Student: The target is a STAS/SEC14 domain-containing protein from Lysobacter.

Target sequence: MDATWGHEDESPPESPPDDFGPVTMQWDRSIPGVLRVVIHGIGGDADAALRRWLYNFNMAREAGLRRILVVLELDGPQISEPRLARMIAAVASTDVGEFRVAIVQTRIERQNNDELGVLIAIEHGITARVFPDERSALVWLHYGER

Starting minibinder: MDEEEVERAREALRALAEELASSPRQRRQAEVLLRYFDYLVRRLGRSPEEAYRQAAAEARRRFGP

Computed backbone of the complex, before any changes:
């Protein structure tokens, strides 16, 4: 039989919402137990970021995964603290307490805002941490304590 | 809200974070803890004592030996 993929109608999952901002997301399931996503583009829009987080949590949930590795390659403005807090509260309302989220941020000037977001997330019951590189993030995802 | 108490707790947190931080990276993270304290007090309405306790616990976890 048959082609390496089925009918054209057995296409990829339902299209994501159309307002993820001016970014691309590339998903990788090759690491056992982990949904890896790399996000490239222009950040700063908290509503778009909220939609991306909700999409990625749902994708992991549907795949039976509870560990997410998010690699950030974003330029542009950073999300303001009031909007960051609102975004994280909205994510926390969607039953994400069983997840473990590692955020990789290699740009020093963006790390403090990510760290604030993680502290807010922890306050809301989300297990999350920021890392300077993927290797340290994966160690924590697999072996780290809360 | 007692602004004097807030400022005393915030200064106590700064002093603790400066004592514990031993690298340039950790000193940058100390600033984050002050922003977190402000979030706990100003947005979540936590007392200065509770906000200090929570942020100090994070400082010890992040910067501890």
């Amino acid at each position: 039989m048959d082609a390496t993929w089925g009918h054209e109608d057995e296409s990829p999952p339902e299209s994501p919402p159309d307002d993820f901002g001016p970014v691309t997301m590339q998903w990788d399931r090759s690491i056992p137990g982990v949904l890896r996503v790399v996000i490239h583009g222009i950040g700063g829009d908290a509503d778009a970021a909220l939609r991306r987080w909700l999409y990625n949590f749902n994708m992991a949930r549907e795949a039976g995964l509870r560990r997410i590795l998010v690699v950030l390659e974003l330029d542009g403005p950073q999300i303001s603290e009031p909007r960051l807090a609102r975004m994280i509260a909205a994510v926390a309302s969607t039953d994400v307490g069983e997840f473990r989220v590692a955020i990789v941020q290699t740009r020093i000037e963006r790390q403090n805002n990510d760290e604030l977001g993680v502290l807010i997330a922890i306050e809301h019951g989300i297990t999350a941490r920021v890392f300077p590189d993927e290797r340290s993030a994966l160690v924590w995802l697999h072996y780290g304590e809360r | 809200m007692d602004e004097e108490e807030v400022e005393r707790a915030r200064e106590a947190l700064r002093a603790l974070a400066e004592e514990l931080a031993s690298s340039p990276r950790q000193r940058r993270q100390a600033e984050v803890l002050l922003r977190y304290f402000d979030y706990l007090v100003r947005r979540l309405g936590r007392s200065p004592e509770e906000a200090y306790r929570q942020a100090a616990a994070e400082a010890r976890r992040r910067f501890g030996p």

Tutor: All the structures and binding changes here come from computer prediction, not from measurement.

Student: The binder's Arg25, on its second helix, only grazes the target's Gln111, Glu115 and Pro132. Is Arg25Phe a predicted gain, loss or wash?

Tutor: A large loss. The ring rests against Gln111 and Pro132, but hydrogen bonds to the target's Asn112 and His124 disappear elsewhere. The new packing apparently cannot make up for that, and the starting design remains our template.

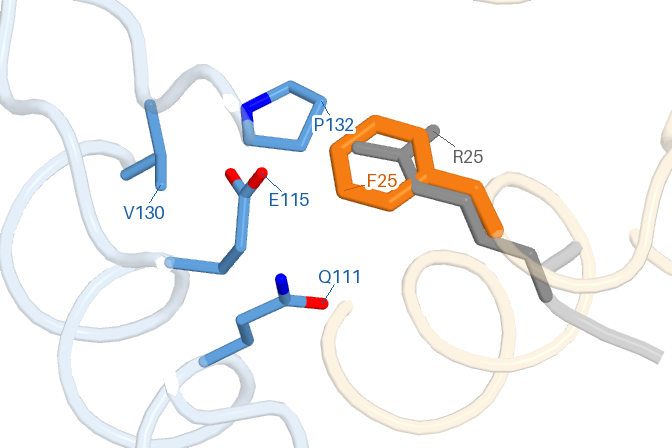
Arg25Phe near the target's Gln111, Glu115 and Pro132, with the old side chain gray, the new one orange and target residues blue. These views use one predicted model apiece and draw its polar contacts as dashes; the text follows the consensus of the predictions, so the two can differ.

Student: The binder's Tyr36, on the same helix, packs against the target's Leu119 and hydrogen-bonds to Glu123. Glu58, on the third helix, also touches Leu119. How do Tyr36Phe and Glu58Gln together alter predicted recognition?

Tutor: It improves, and this mutant becomes the template. Phe36 packs against Leu119 and Glu123, Gln58 stays on Leu119, and the binder's Arg25 gains a hydrogen bond to the target's Val130 backbone. Shedding a hydroxyl or a negative charge may suit this greasy, acid-flanked patch, but we cannot credit either mutation alone.

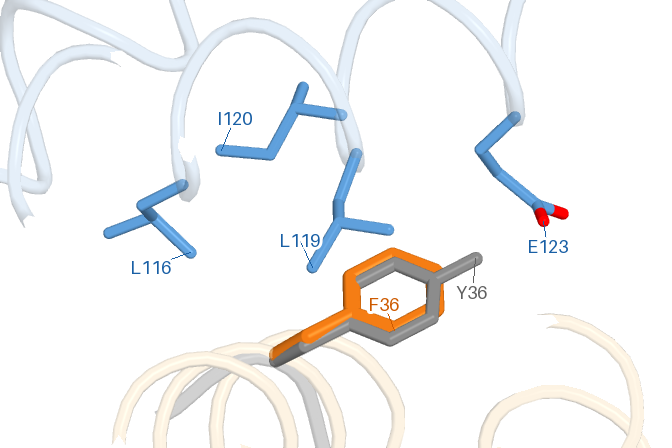
Tyr36Phe beside the target's Leu116, Leu119, Ile120 and Glu123.

Student: Glu31, on the binder's second helix, just brushes the target's Asn112. Any predicted binding penalty from Glu31Gln?

Tutor: None, and no bonus either. Gln31 finds no lasting partner, which suggests this position is peripheral. The template keeps Glu31.

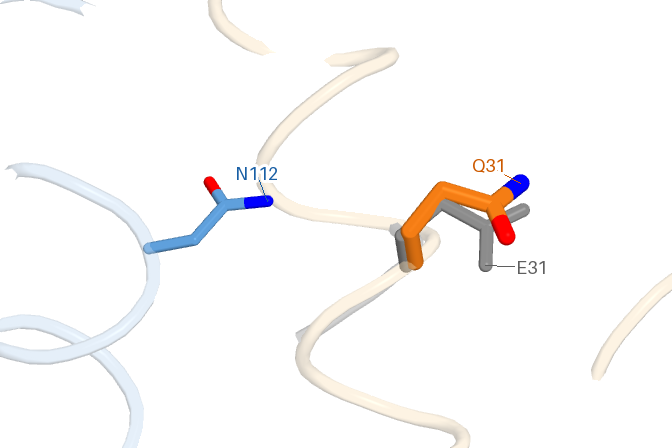
Glu31Gln near the target's Asn112.

Student: Arg62, on the binder's third helix, forms a salt bridge with the target's Glu115 and leans on Leu119. Is modelled binding worse or better with Arg62Leu?

Tutor: Better, so Leu62 joins the template. Yet it gives up the salt bridge and hardly reaches Glu115, so the contacts don't explain the gain. A salt bridge in a model is not necessarily worth keeping.

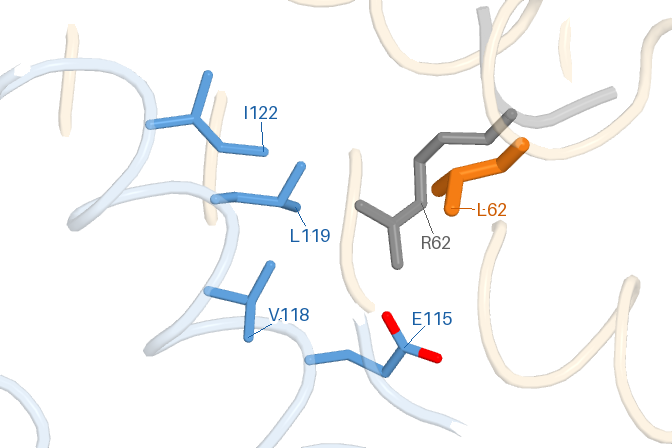
Arg62Leu near the target's Glu115, Val118, Leu119 and Ile122.

Student: The binder's Phe36 lies against the target's Leu119 and Glu123. Quick check on Phe36Met: predicted gain, loss or wash?

Tutor: A large loss, with no reliable placement of the binder, so I can't describe new contacts. Methionine is hydrophobic too, but a flexible chain probably cannot replace the broad, rigid face of a ring. Phe36 stays.

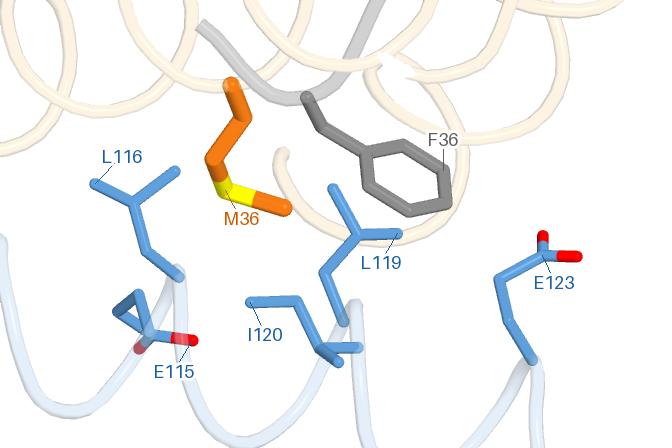
Phe36Met with the target's Leu116, Leu119, Ile120 and Glu123.

Student: In the current template, the binder's Arg25 makes a salt bridge to the target's Glu115 and a hydrogen bond to the Val130 backbone. What does Arg25Lys do to predicted recognition?

Tutor: It worsens sharply, so we keep arginine. Lys25 makes neither interaction and only skims Pro132, while the binder's Gln29 stops packing on Glu115. Positive charge alone seems insufficient. Arginine reaches farther, and its flat guanidinium group can donate hydrogen bonds in several directions.

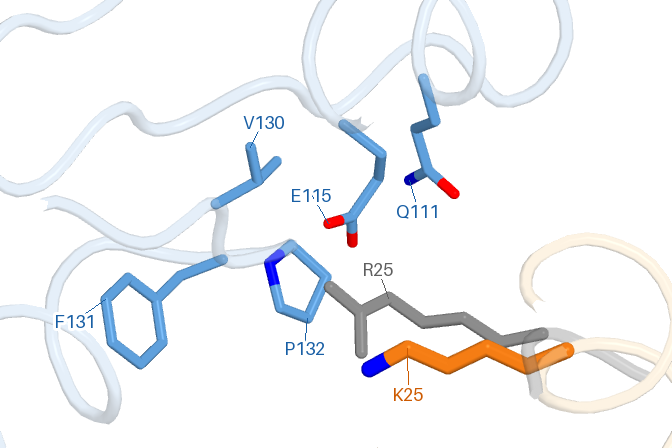
Arg25Lys near the target's Gln111, Glu115, Val130 and Pro132.

Student: Farther along the second helix, the binder's Tyr39 packs on the target's Ala85 and Ile120, and Leu40 on Glu123. Any predicted penalty from Tyr39Phe with Leu40Met?

Tutor: Yes, a penalty, and neither is kept. Phe39 retains the tyrosine's packing, but Met40 scarcely meets Glu123, and the binder's Arg35 comes away from the target's Leu116. Looser packing may be responsible, though the two mutations can't be separated.

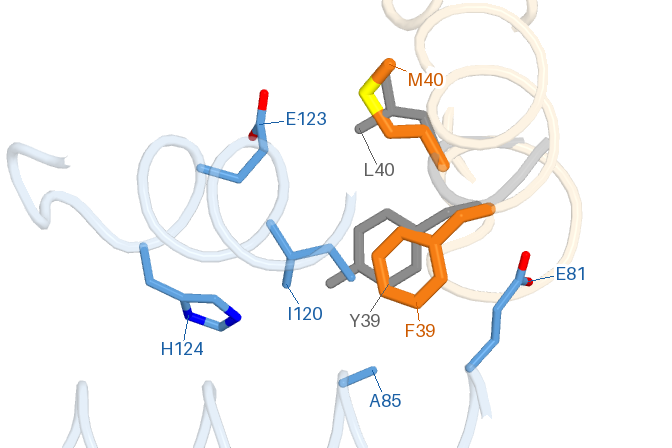
Tyr39Phe and Leu40Met near the target's Ala85, Ile120, Glu123 and His124.

Student: The binder's Arg25 still holds the target's Glu115 and Val130, and Glu31 still brushes Asn112. Is predicted binding worse or better with Arg25Ile plus Glu31Tyr?

Tutor: Much worse, so the template stands. Ile25 packs on the target's Ile108 but cannot make arginine's polar links, and Tyr31 has no stable contact. Losing arginine is the likelier cause, given the other mutants at 25, but tyrosine could contribute.

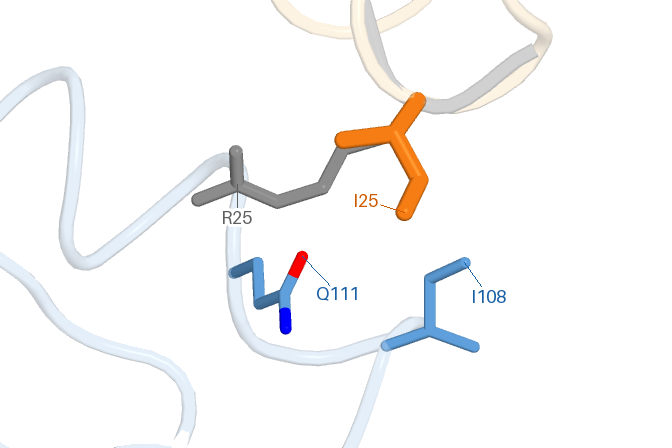
Arg25Ile near the target's Ile108 and Gln111, with the old binder superimposed on the new pose.

Student: What about Arg25Tyr alone, replacing that same binder arginine bonded to the target's Glu115 and Val130? Gain, loss or wash in the prediction?

Tutor: A loss, and it isn't kept. Tyr25 lies against Gln111 and Pro132 without the salt bridge or backbone hydrogen bond. An aromatic ring can occupy the site, but seemingly offers less than arginine does.

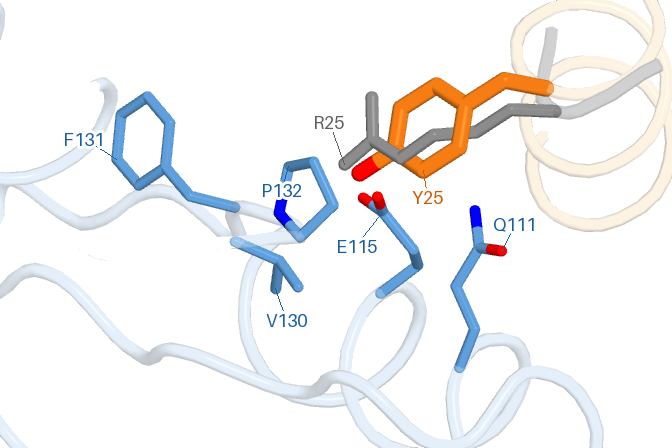
Arg25Tyr near the target's Gln111, Glu115, Val130 and Pro132.

Student: One turn along, the binder's Arg28 packs on the target's Ile108 and hydrogen-bonds to Gln111. How does Arg28His change modelled recognition?

Tutor: It worsens, leaving the template as it is. His28 packs against and hydrogen-bonds to Asn112, but lets go of Ile108 and Gln111. That suggests a new polar contact is a poor trade for covering the hydrophobic Ile108.

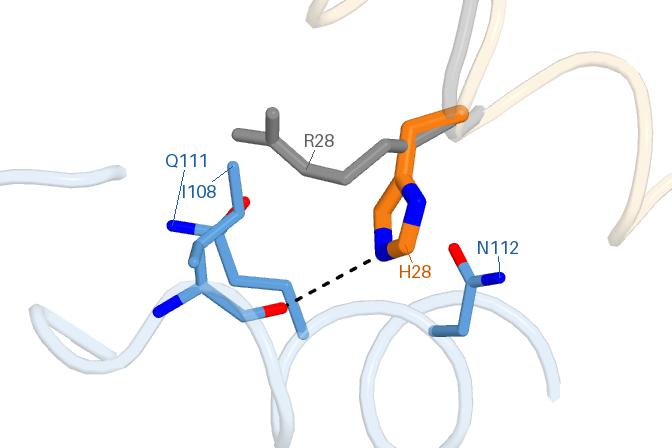
Arg28His near the target's Ile108, Gln111 and Asn112.

Student: The binder's Arg43, late in the second helix, lightly touches the target's Pro82 and Ala85, while Arg25 binds Glu115 and Val130. Any predicted penalty from Arg25Tyr combined with Arg43Met?

Tutor: Yes, and both are dropped. Met43 packs on Ala85. Tyr25 packs on Gln111 and Pro132, and this time also hydrogen-bonds to Glu115 and the Val130 backbone. Even so, a neutral hydroxyl may be no substitute for a charged guanidinium. Tyr25 loses on its own too, so this tells us little about Met43.

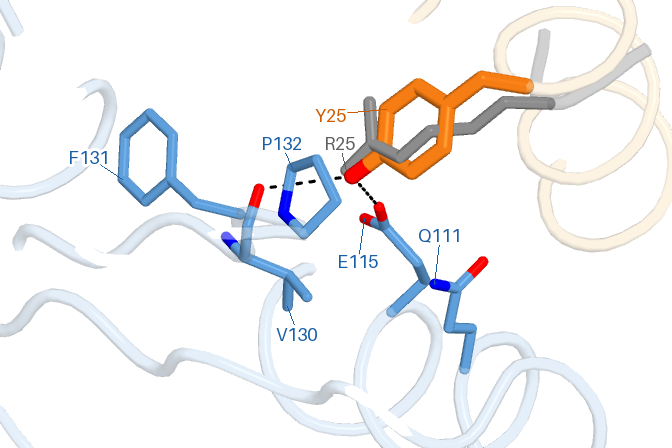
Arg25Tyr in the double mutant, near the target's Gln111, Glu115, Val130 and Pro132.

Student: Val32, in the middle of the binder's second helix, packs against the target's Asn112, Glu115 and Leu116. Is binding expected to be worse or better with Val32Ala?

Tutor: Better, and Ala32 enters the template. It packs only on Glu115, but the binder's Arg25 now rests on the target's Pro132, and Arg35 gains a hydrogen bond to Asn112. A smaller side chain may let the helices settle together. Alanine also favors a helix more than valine does.

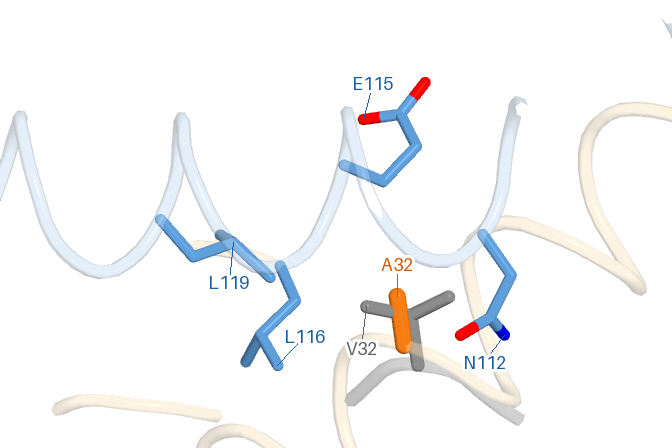
Val32Ala facing the target's Asn112, Glu115, Leu116 and Leu119.

Student: The binder's Arg28 still touches the target's Ile108 and hydrogen-bonds to Gln111. Is Arg28Val a computed gain, loss or wash?

Tutor: A gain, and it is carried forward. Val28 gives up the hydrogen bond but packs against Ile108, Gln111 and Asn112. Unlike histidine, it keeps Ile108 covered, so compact nonpolar packing appears to matter more here than hydrogen bonding.

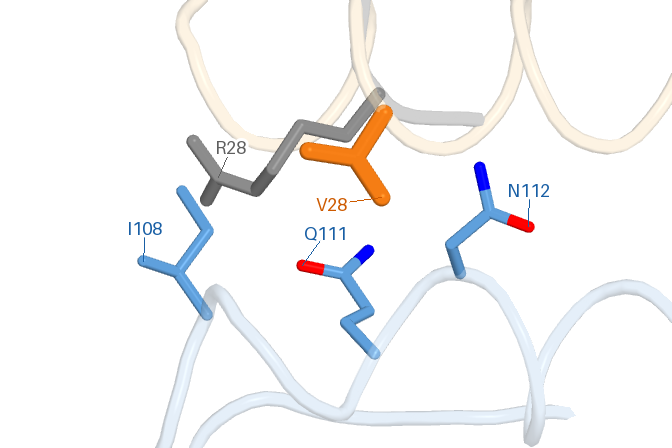
Arg28Val beside the target's Ile108, Gln111 and Asn112.

Student: The binder's Ala32 sits against the target's Glu115. How does Ala32Met affect predicted recognition?

Tutor: It worsens greatly, and no trustworthy bound arrangement emerges. Since alanine beats valine and methionine fares so poorly, I infer there is little room between the helices here. Ala32 stays.

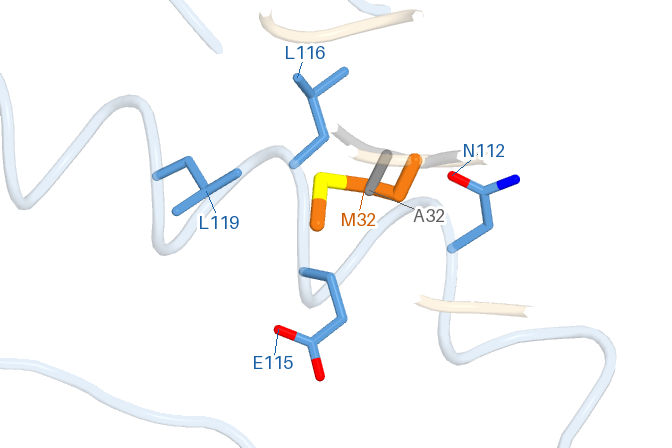
Ala32Met with the target's Asn112, Glu115, Leu116 and Leu119.

Student: The binder's Arg25 now hydrogen-bonds to the target's Gln105 and Thr106 backbone and to Gln111, and packs on Ile108, Gln111 and Pro132. Any predicted penalty from Arg25Met?

Tutor: Yes, so arginine remains. Met25 keeps the packing on Gln111 and Pro132 but loses the hydrogen bonds, and the binder's Leu40 slips off the target's Glu123. Methionine mimics arginine's greasy stem, so the charged tip is probably what is missed.

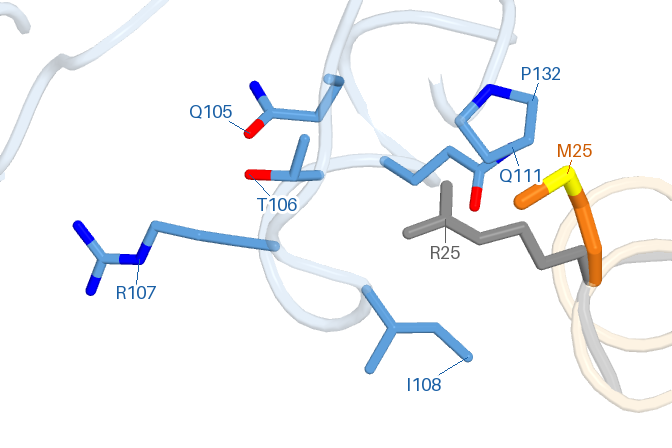
Arg25Met near the target's Gln105, Thr106, Ile108, Gln111 and Pro132.

Student: Arg61, on the binder's third helix, sits close to the target's Arg129, positive beside positive. Is modelled binding worse or better with Arg61His?

Tutor: Neither; it is about the same. His61 removes the like-charge pairing and hydrogen-bonds to the target's Arg146 backbone, without evident benefit. The repulsion may be weak, perhaps screened by water. The template keeps Arg61.

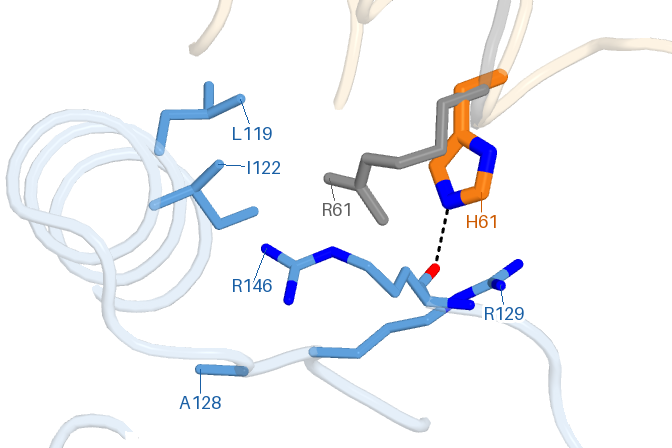
Arg61His near the target's Arg129 and Arg146.

Student: Arg61Glu reverses the binder's charge beside the target's Arg129. Predicted gain, loss or wash?

Tutor: A wash, so it isn't adopted. Glu61 forms no salt bridge with Arg129 and only grazes Arg146. Elsewhere, the binder's Arg43 packs on the target's Ala85 but nears the like-charged Arg86. Positive, neutral and negative residues fare alike at 61, which suggests it contributes little.

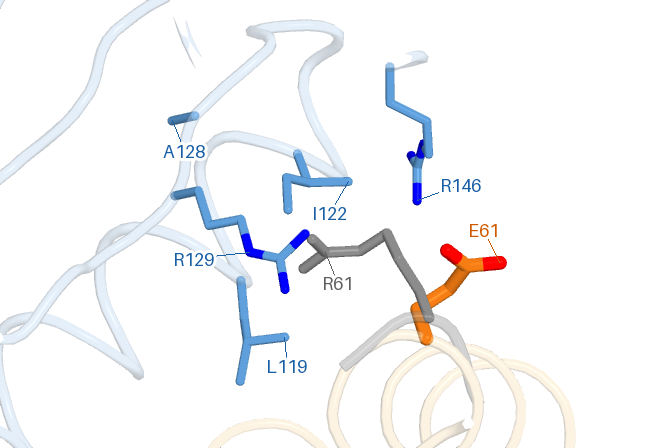
Arg61Glu near the target's Arg129 and Arg146.

Student: Which design comes out best overall?

Tutor: The one carrying Arg28Val, Val32Ala, Tyr36Phe, Glu58Gln and Arg62Leu. It is predicted to bind far better than the starting design, with a confidently modelled interface.

Final sequence: MDEEEVERAREALRALAEELASSPRQRVQAEALLRFFDYLVRRLGRSPEEAYRQAAAQARRLFGP

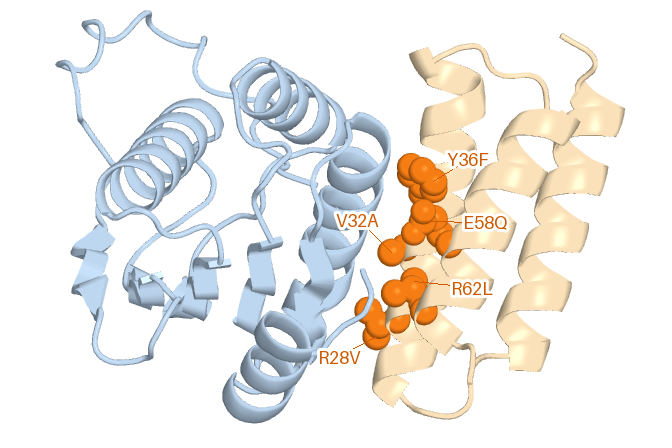
The final complex, with the target pale blue, the binder pale orange and the side chains that differ from the start shown as orange spheres.

Student: So what does this target want from a binder?

Tutor: The predictions favor a helix laid closely along the target's helical stretch from Ile108 to Glu123. At one end, they favor arginine at binder position 25, hydrogen-bonding to the target's backbone and Gln111. Next come a compact hydrophobic residue at 28 against Ile108, a small one at 32 against Glu115, and an aromatic ring at 36 over Leu119, Ile120 and Glu123.

Around these, the binder's Gln29 hydrogen-bonds to the target's Glu115, and Arg35 to Asn112 and Asn113. Leu33 and Gln58 pack on Leu119, Tyr39 on Ala85 and Ile120, and Leu40 on Glu123, while Arg43 and Arg46 form salt bridges with Glu81 and Glu123 respectively. None of those binder residues is varied alone, so their individual importance is less certain. Leucine is favored over arginine at 62 for no clear reason, and positions 31 and 61 look tolerant.

The predictions argue against replacing Arg25, even with lysine, and against histidine at 28, bulk at 32, methionine at 36, or Phe39 paired with Met40.